Q: The target is a DUF3168 domain-containing protein from Betaproteobacteria.

Target sequence: MSLFALVKASPACTALLGANPVRLFEFGTAPELQTLPYATYQELYVRPANVLEGAPSTDHVKYQIDLWSTTATEARALGKAIRRAIDSVGIVTFFQNTFDHEARLYRITLHYHQLERIEP

Starting binder: SEEEFEEAFQEFISDVYEQFLNNNDPNVYFYVPPEEDEYDDDKDLIPAVGMTEEDFEELAKKLRKKFRKLFQ

Folding the sequences together gives this model.
């Protein structure tokens, strides 16, 4: 199940990111003057499964997720919601809270490692 | 296969280890997978600053358990 689908299915996530639309954008595609909070994701990609016919295998994908808000409290709440939504298929390993002086926004960066079982 | 698991886990943990080595930022934390399904974000975050190699090994053990559950 994709990162977007997991976030969209989470009431805690949509309470913050909206539900129609969900303000989760691929890196570099977020509209200017975007409603806050919003999130972006970037697939950094680690390892595709090597699948032999009849053998199960596992995909491993790494994402960077950036969360943007005017307050540190809101950004942290969003990070918590996203972690809970995606933890069933992966592991969030890294959390960094910064203030982006150019954007004048708090940014939380997460590293998310997604594992999905692939049946050939 | 156990071989496939070990290869995948080593890639995963090496990535985390590089973040551990390159981090002296007081705003950086590592997430610790809970041993039970009770999440506590305050207890689940460990500051990267001041973390020892021994602390990382403990984190790595917990990450291995979570990774195996998901890999299966």
């Amino acid at each position: 199940m994709s990162l977007f689908a997991l976030v969209k299915a989470s009431p805690a996530c949509t309470a913050l990111l909206g539900a129609n639309p969900v303000r989760l954008f691929e890196f570099g595609t977020a509209p200017e003057l975007q409603t806050l909070p919003y999130a972006t994701y970037q697939e950094l990609y680690v390892r595709p499964a090597n699948v032999l016919e009849g053998a199960p295998s596992t995909d491993h994908v790494k994402y960077q997720i950036d969360l943007w808000s005017t307050t540190a409290t809101e950004a942290r709440a969003l990070g918590k919601a996203i972690r809970r939504a995606i933890d069933s298929v992966g592991i969030v390993t890294f959390f960094q809270n910064t203030f982006d002086h150019e954007a004048r926004l708090y940014r939380i960066t997460l590293h998310y490692h997604q594992l999905e079982r692939i049946e050939p | 296969s156990e071989e496939e698991f070990e290869e995948a886990f080593q890639e995963f943990i090496s990535d985390v280890y590089e973040q551990f080595l390159n981090n002296n930022d007081p705003n950086v934390y590592f997430y610790v997978p809970p041993e039970e399904d009770e999440y506590d974000d305050d207890k689940d975050l460990i500051p990267a600053v001041g973390m020892t190699e021994e602390d990382f090994e403990e984190l790595a053990k917990k990450l291995r358990k979570k990774f195996r559950k998901l890999f299966q």

A: All structures and binding outcomes here are computational predictions, not measurements.

Q: Is the binder predicted to bind more strongly with Gln19Glu, Phe20Arg and Val32Pro?

A: No, predicted binding gets far weaker, and no reliable pose emerges. In the starting binder, Gln19 rests on target Phe94, Phe20 has no steady partner and Val32 grazes target Arg83. These sparse contacts do not explain the loss. The start remains the incumbent, the best design so far, on which each candidate is built.

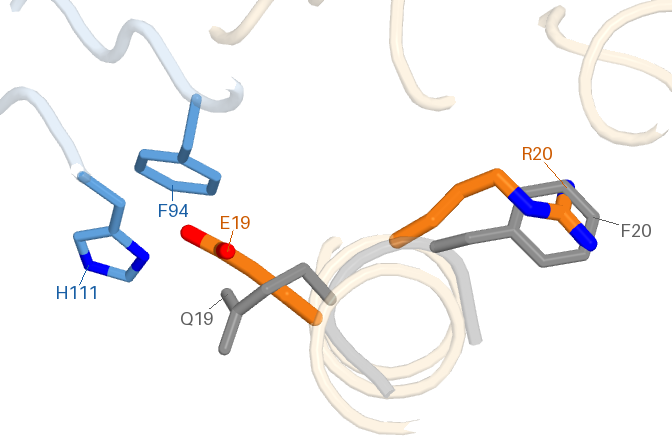
Gln19Glu and Phe20Arg are overlaid on the earlier pose near target Phe94 and His111, with old side chains gray, new ones orange and target residues blue. The close-ups each come from a single predicted structure, whose polar contacts are dashed; the text follows the consensus of the predictions, so the two can differ.

Q: What is the predicted consequence of Phe12Asn with Leu70Glu?

A: Decline, and a large one. Binder Phe12 lies against target His60, Ile91, Thr93 and His113, whereas Asn12 keeps only His113, with a hydrogen bond. Binder Leu70 covers target Val89, Gly90, Ile91 and Leu115, while Glu70 reaches only Val89. Polar side chains probably suit this largely hydrophobic patch poorly.

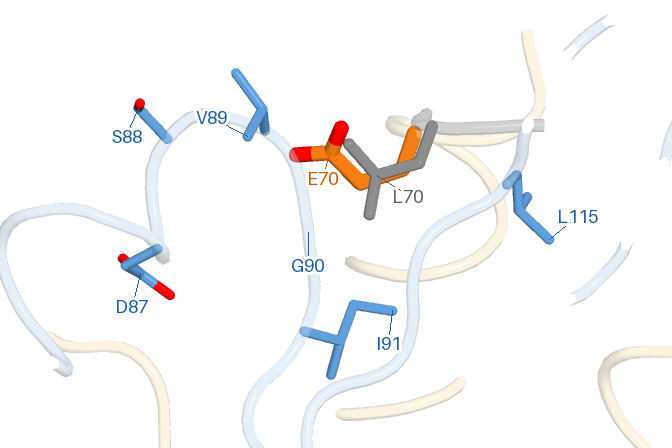
Leu70Glu is shown with target Val89, Gly90, Ile91 and Leu115.

Q: How does modelled binding shift, if at all, with Glu4Arg and Glu11Phe?

A: It shifts upward, making this candidate the incumbent. Binder Glu4 only skims the target, but Arg4 rests on target Val51. Binder Glu11 meets only target Arg47, while Phe11 adds Tyr45 and His60. An aromatic ring plausibly suits those flat side chains, though either substitution could supply the gain.

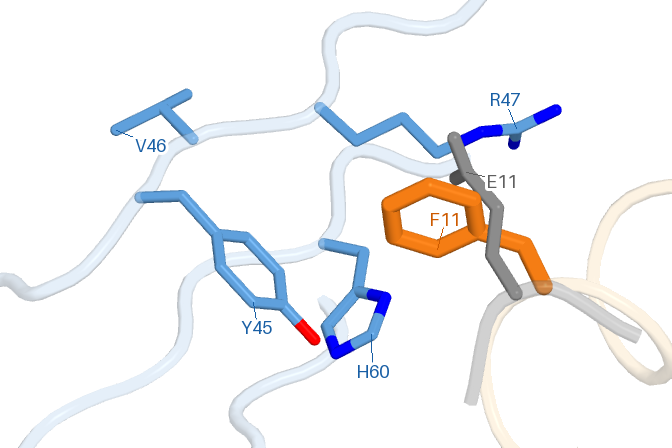
Glu11Phe is shown with target Tyr45, Arg47 and His60.

Q: Are Gln19Asp, Val28Thr and Gln72Arg a predicted upgrade over the incumbent?

A: No, a large downgrade. Binder residue 19 leaves target Phe94 for a salt bridge with Lys62 and hydrogen bonds to Thr93 and His113. Binder Thr28 keeps target Phe94 but loses Gln96, and the binder's new terminal arginine finds no steady partner. The pose shifts and binder Phe11 loses its packing, which may outweigh the new polar bonds.

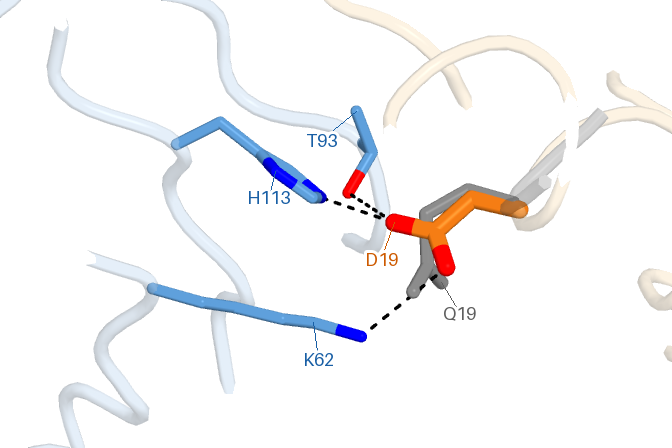
Gln19Asp is shown with target Lys62, Thr93 and His113, the old binder overlaid on the new pose.

Q: Do Gln19Leu and Tyr31Gln tend to improve or spoil predicted binding?

A: They seem to do neither, so the incumbent stays. Binder Leu19 rests on target Phe94 as glutamine does. On the binder's first strand, Gln31 gives up packing on target Thr93 and Phe95, but keeps the backbone bond to Thr93 and adds a hydrogen bond to Arg83. The gains and losses may cancel.

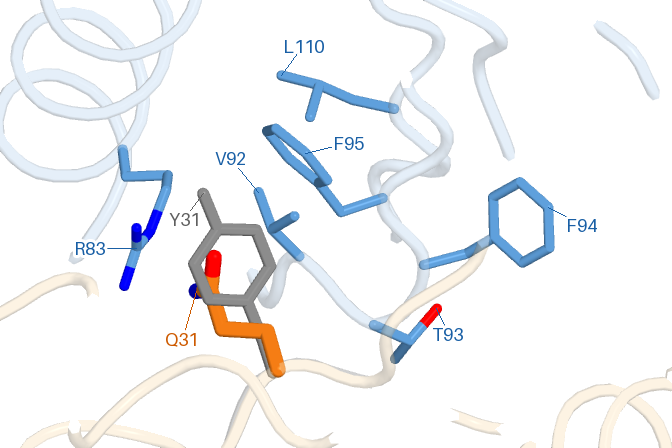
Tyr31Gln is shown with target Arg83, Val92, Thr93 and Phe95.

Q: Do Tyr39Phe and Leu45Ala strengthen binding?

A: Yes, predicted binding strengthens, and both carry forward. In a binder loop, Phe39 loses the hydroxyl's bond to target Asp87 but still lies against Arg83, Arg84 and Asp87. Binder Ala45 keeps touching target Phe95 despite its smaller size. Elsewhere, binder Phe30 and Tyr31 gain contact with target Phe94, and binder Asp41 pairs with target Arg76, so the trimming may let neighbours settle better.

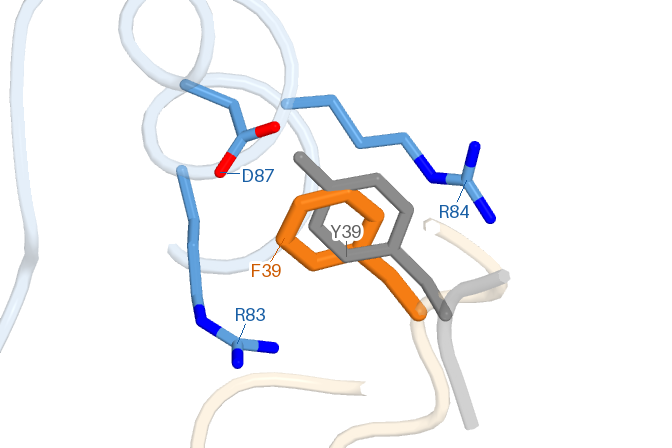
Tyr39Phe is shown with target Arg83, Arg84 and Asp87.

Q: What verdict describes the predicted effect of Val28Thr, Phe67Trp and Phe71Leu?

A: Improvement, and this becomes the incumbent. Binder Thr28 stays on target Phe94 and replaces packing against Gln96 with a hydrogen bond. In the binder's second helix, Trp67 keeps target Leu115 and trades Ile91 for His60, while binder Leu71 adds target Val51 and Leu115 to Thr58. Better hydrophobic fit may help, but no substitution can be credited alone.

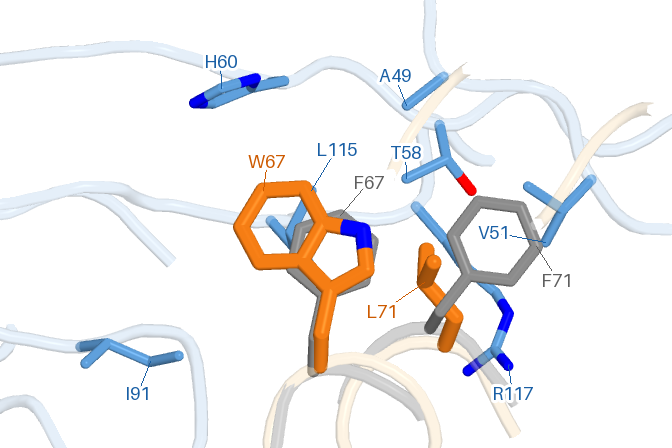
Phe71Leu and Phe67Trp are shown with target Val51, Thr58, His60, Ile91 and Leu115.

Q: Which way, if any, does predicted binding move with Asp15Phe and Phe39Leu?

A: Sharply downward. Binder Phe15 spreads over target Tyr45, His60, Lys62 and His113, but forfeits aspartate's hydrogen bond to Tyr45 and salt bridge with Lys62. Binder Leu39 no longer reaches target Asp87. The added packing apparently cannot repay these losses.

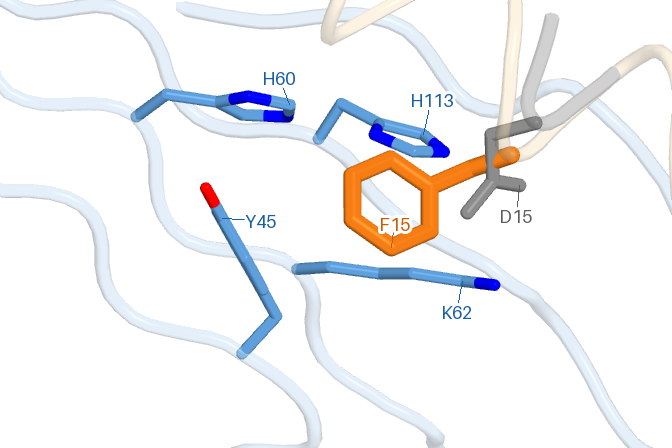
Asp15Phe is shown with target Tyr45, His60, Lys62 and His113.

Q: Is Phe12Leu with Tyr29Phe an upgrade for binding?

A: No, it is a large predicted downgrade, with no dependable pose. In the incumbent, Phe12 contacts target His60, Thr93 and His113, and binder Tyr29 packs and pairs backbones with target Phe95. Leucine may fill the space beside the histidines poorly, though the lost tyrosine hydroxyl could also matter.

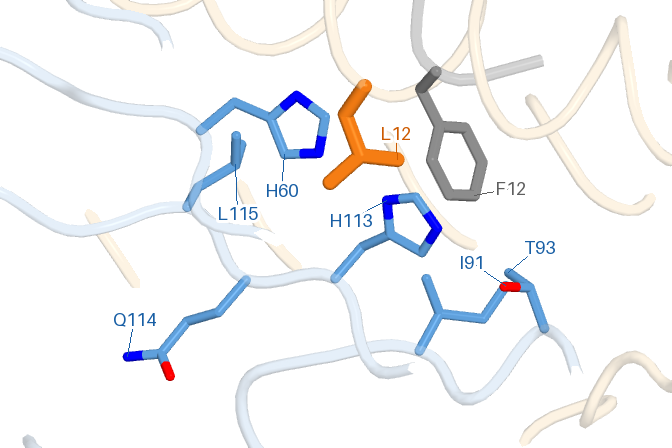
Phe12Leu is shown with target His60, Ile91, Thr93 and His113.

Q: Are Val32Tyr, Asp41Gly and Leu63Gln expected to improve or spoil binding?

A: To spoil it badly, leaving the binder's placement uncertain. The incumbent's Val32 only brushes target Arg83, but its Asp41 pairs with target Arg76 and its Leu63 rests on target Ile91. Removing that charge and making a hydrophobic contact polar are both plausible costs.

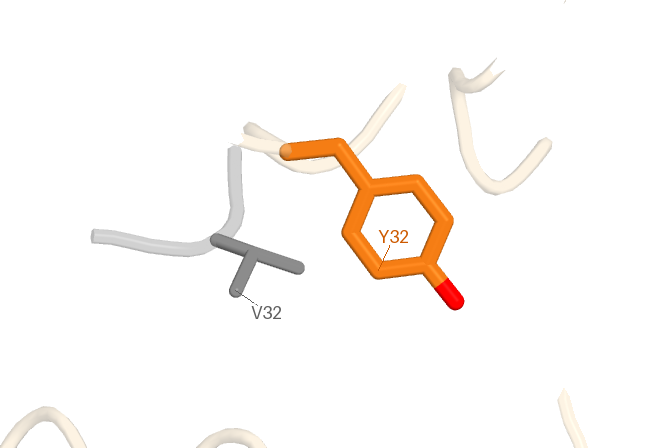
Val32Tyr is overlaid on the earlier pose, with no target residue close enough to draw.

Q: Does binding strengthen with Val32Leu, Asp37Glu and Ala45Asp?

A: No, predicted binding gets weaker. Binder residue 32 goes from grazing target Arg83 to bonding it through the backbone, and residue 37 still lacks a steady partner. Binder Asp45 stays on target Phe95 and gains a salt bridge to Arg76, just as binder Asp41 loses its own. The new bridge may therefore be merely an exchange, and the decline has no clear cause.

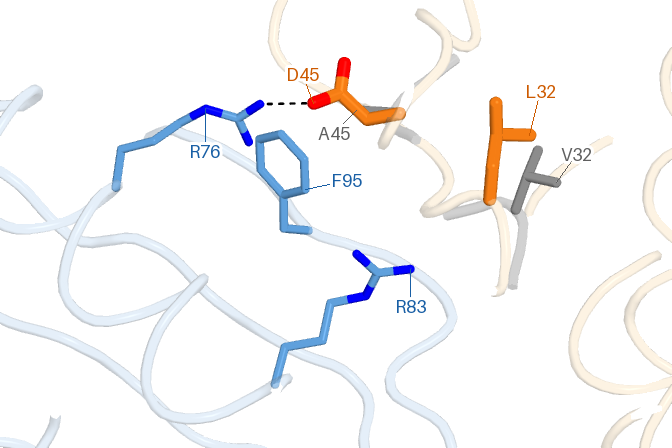
Ala45Asp and Val32Leu are shown with target Arg76, Arg83 and Phe95.

Q: What is predicted for Phe11Leu, Pro33Ala and Trp67Arg?

A: Decline, a steep one, with no trustworthy pose. The incumbent's Phe11 and Trp67 both lean on target His60, while its Pro33 hardly meets target Arg83. Losing both aromatic rings, and placing a charge near target Leu115, may undo that packing.

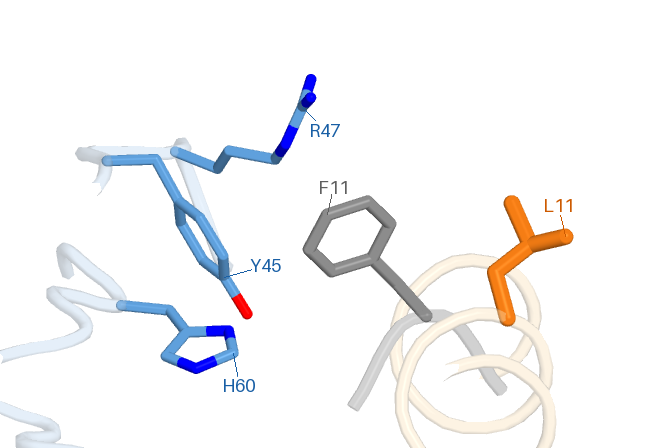
Phe11Leu is overlaid on the earlier pose near target Tyr45, Arg47 and His60.

Q: How, if at all, do Arg4Glu, Phe30Tyr and Asp44Asn shift computed binding?

A: Far downward. Binder residue 4 moves from target Val51 to Leu52, and binder Tyr30 keeps the contact with target Phe94. Neutral Asn44 in the binder loses the salt bridge and most contact with target Arg83. That lost charge pair is a plausible cause, though it is not isolated.

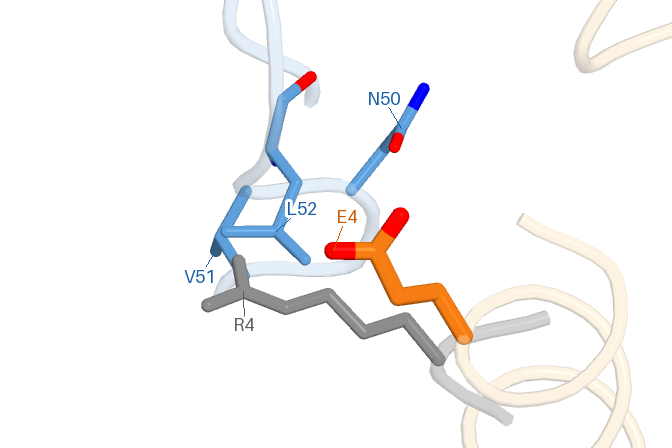
Arg4Glu is shown with target Asn50, Val51 and Leu52.

Q: Is Tyr31Glu with Leu71His a predicted upgrade over the incumbent?

A: No, a severe downgrade, and the binder cannot be placed reliably. The incumbent's Tyr31 covers target Arg83, Val92, Thr93 and Phe95, and its Leu71 meets target Val51, Thr58 and Leu115. Since glutamine at 31 is tolerated in an earlier candidate, the negative charge or the polar histidine seems likelier to blame than loss of the ring alone.

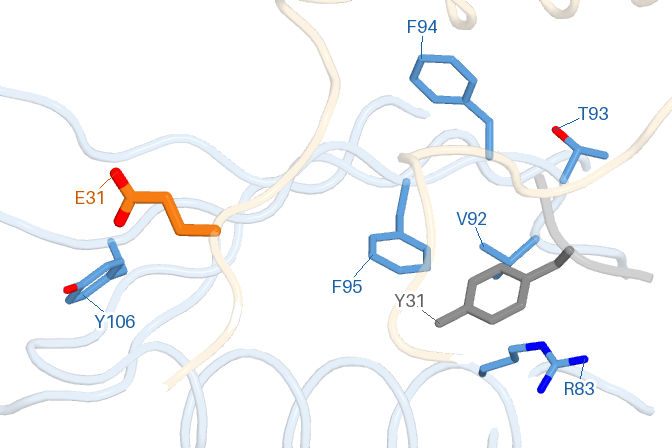
Tyr31Glu is overlaid on the earlier pose near target Arg83, Val92, Thr93 and Phe95.

Q: Do Tyr29Gln, Leu63Ala and Gln72His tend to improve or spoil modelled binding?

A: They spoil it greatly. Binder Gln29 loses both packing and backbone pairing with target Phe95, and binder His72 loses the backbone bond to target Arg117. Binder Ala63 still touches target Ile91, but the pose shifts. A ring at 29 may help hold the paired strands together.

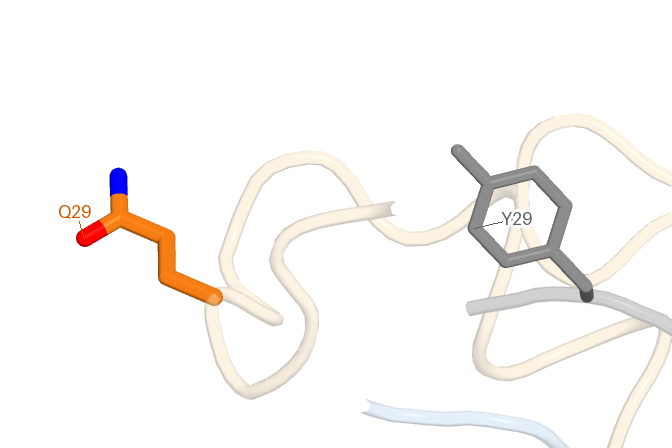
Tyr29Gln is shown with the old binder overlaid on the new pose and no target residue close enough to draw.

Q: Do Arg4Gln, Tyr31Trp and Pro34Tyr strengthen binding?

A: No, predicted binding gets much weaker. Binder Gln4 lets go of target Val51, while binder Trp31 keeps its backbone bond and reaches target Leu110. Where proline only grazes target Arg83, binder Tyr34 covers target Arg83, Arg84 and Asp87. Binder Phe39 loses target Arg83 and Asp87, suggesting that the two rings compete for one site.

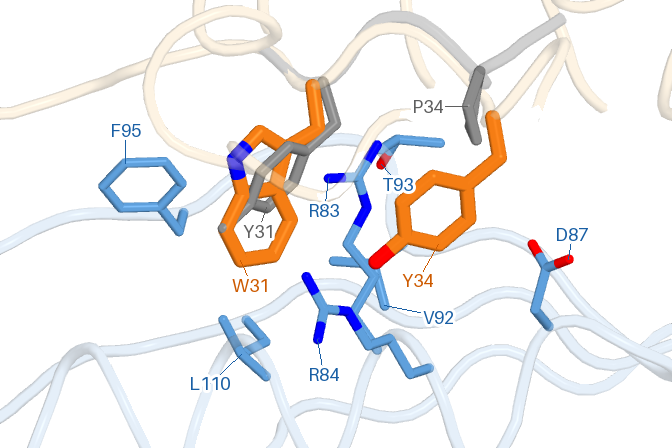
Tyr31Trp and Pro34Tyr are shown with target Arg83, Arg84, Asp87, Phe95 and Leu110.

Q: What verdict sums up the prediction for Asp15Phe with Leu63Phe?

A: Decline. Binder Phe15 again loses the bonds to target Tyr45 and Lys62, while binder Phe63 adds target Thr93 to its contact with Ile91. Both candidates carrying Asp15Phe fare worse, which suggests that the aspartate matters.

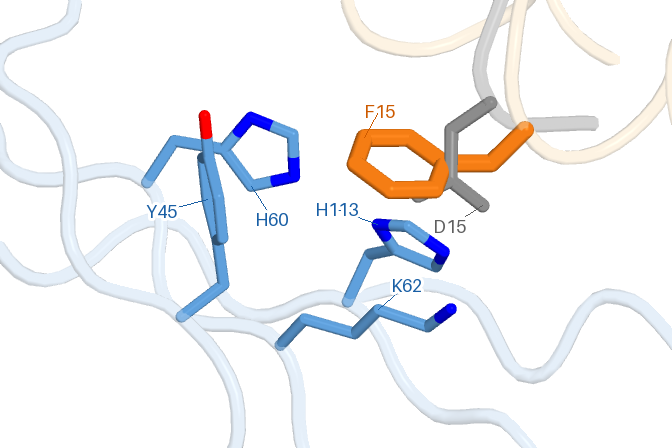
Asp15Phe is shown beside target Tyr45, His60, Lys62 and His113.

Q: Which design is best overall?

A: The incumbent carrying Glu4Arg, Glu11Phe, Val28Thr, Tyr39Phe, Leu45Ala, Phe67Trp and Phe71Leu. It is predicted to bind far better than the start, with a confidently modelled interface.

Final binder: SEERFEEAFQFFISDVYEQFLNNNDPNTYFYVPPEEDEFDDDKDAIPAVGMTEEDFEELAKKLRKKWRKLLQ

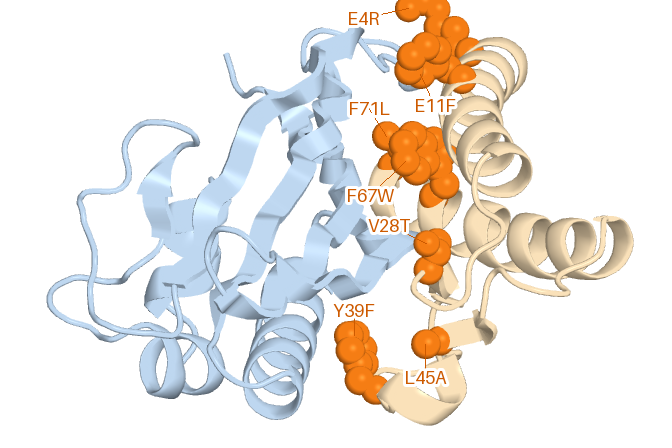
The final complex shows the target in pale blue and the binder in pale orange, with side chains that differ from the start as orange spheres.

Q: What does this target want from a binder?

A: The predictions favor aromatic rings at binder positions 11, 12 and 67 around target His60, and leucines at 63, 70 and 71 over the patch containing target Ile91 and Leu115. They favor a binder strand whose backbone pairs with target Thr93, Phe95 and Asn97, with tyrosine at binder position 29. The best design also sets its Arg4 on target Val51, its Phe39 against target Arg83, Arg84 and Asp87, and its small Ala45 on target Phe95. Aspartates at binder positions 15, 41 and 44 complement target Lys62, Arg76 and Arg83, respectively.

Because the substitutions come in groups, these preferences are inferences. The predictions argue against putting polar residues on the hydrophobic patch, removing those aspartates, placing acids at binder positions 19 or 31, and crowding binder Phe39 with a second ring.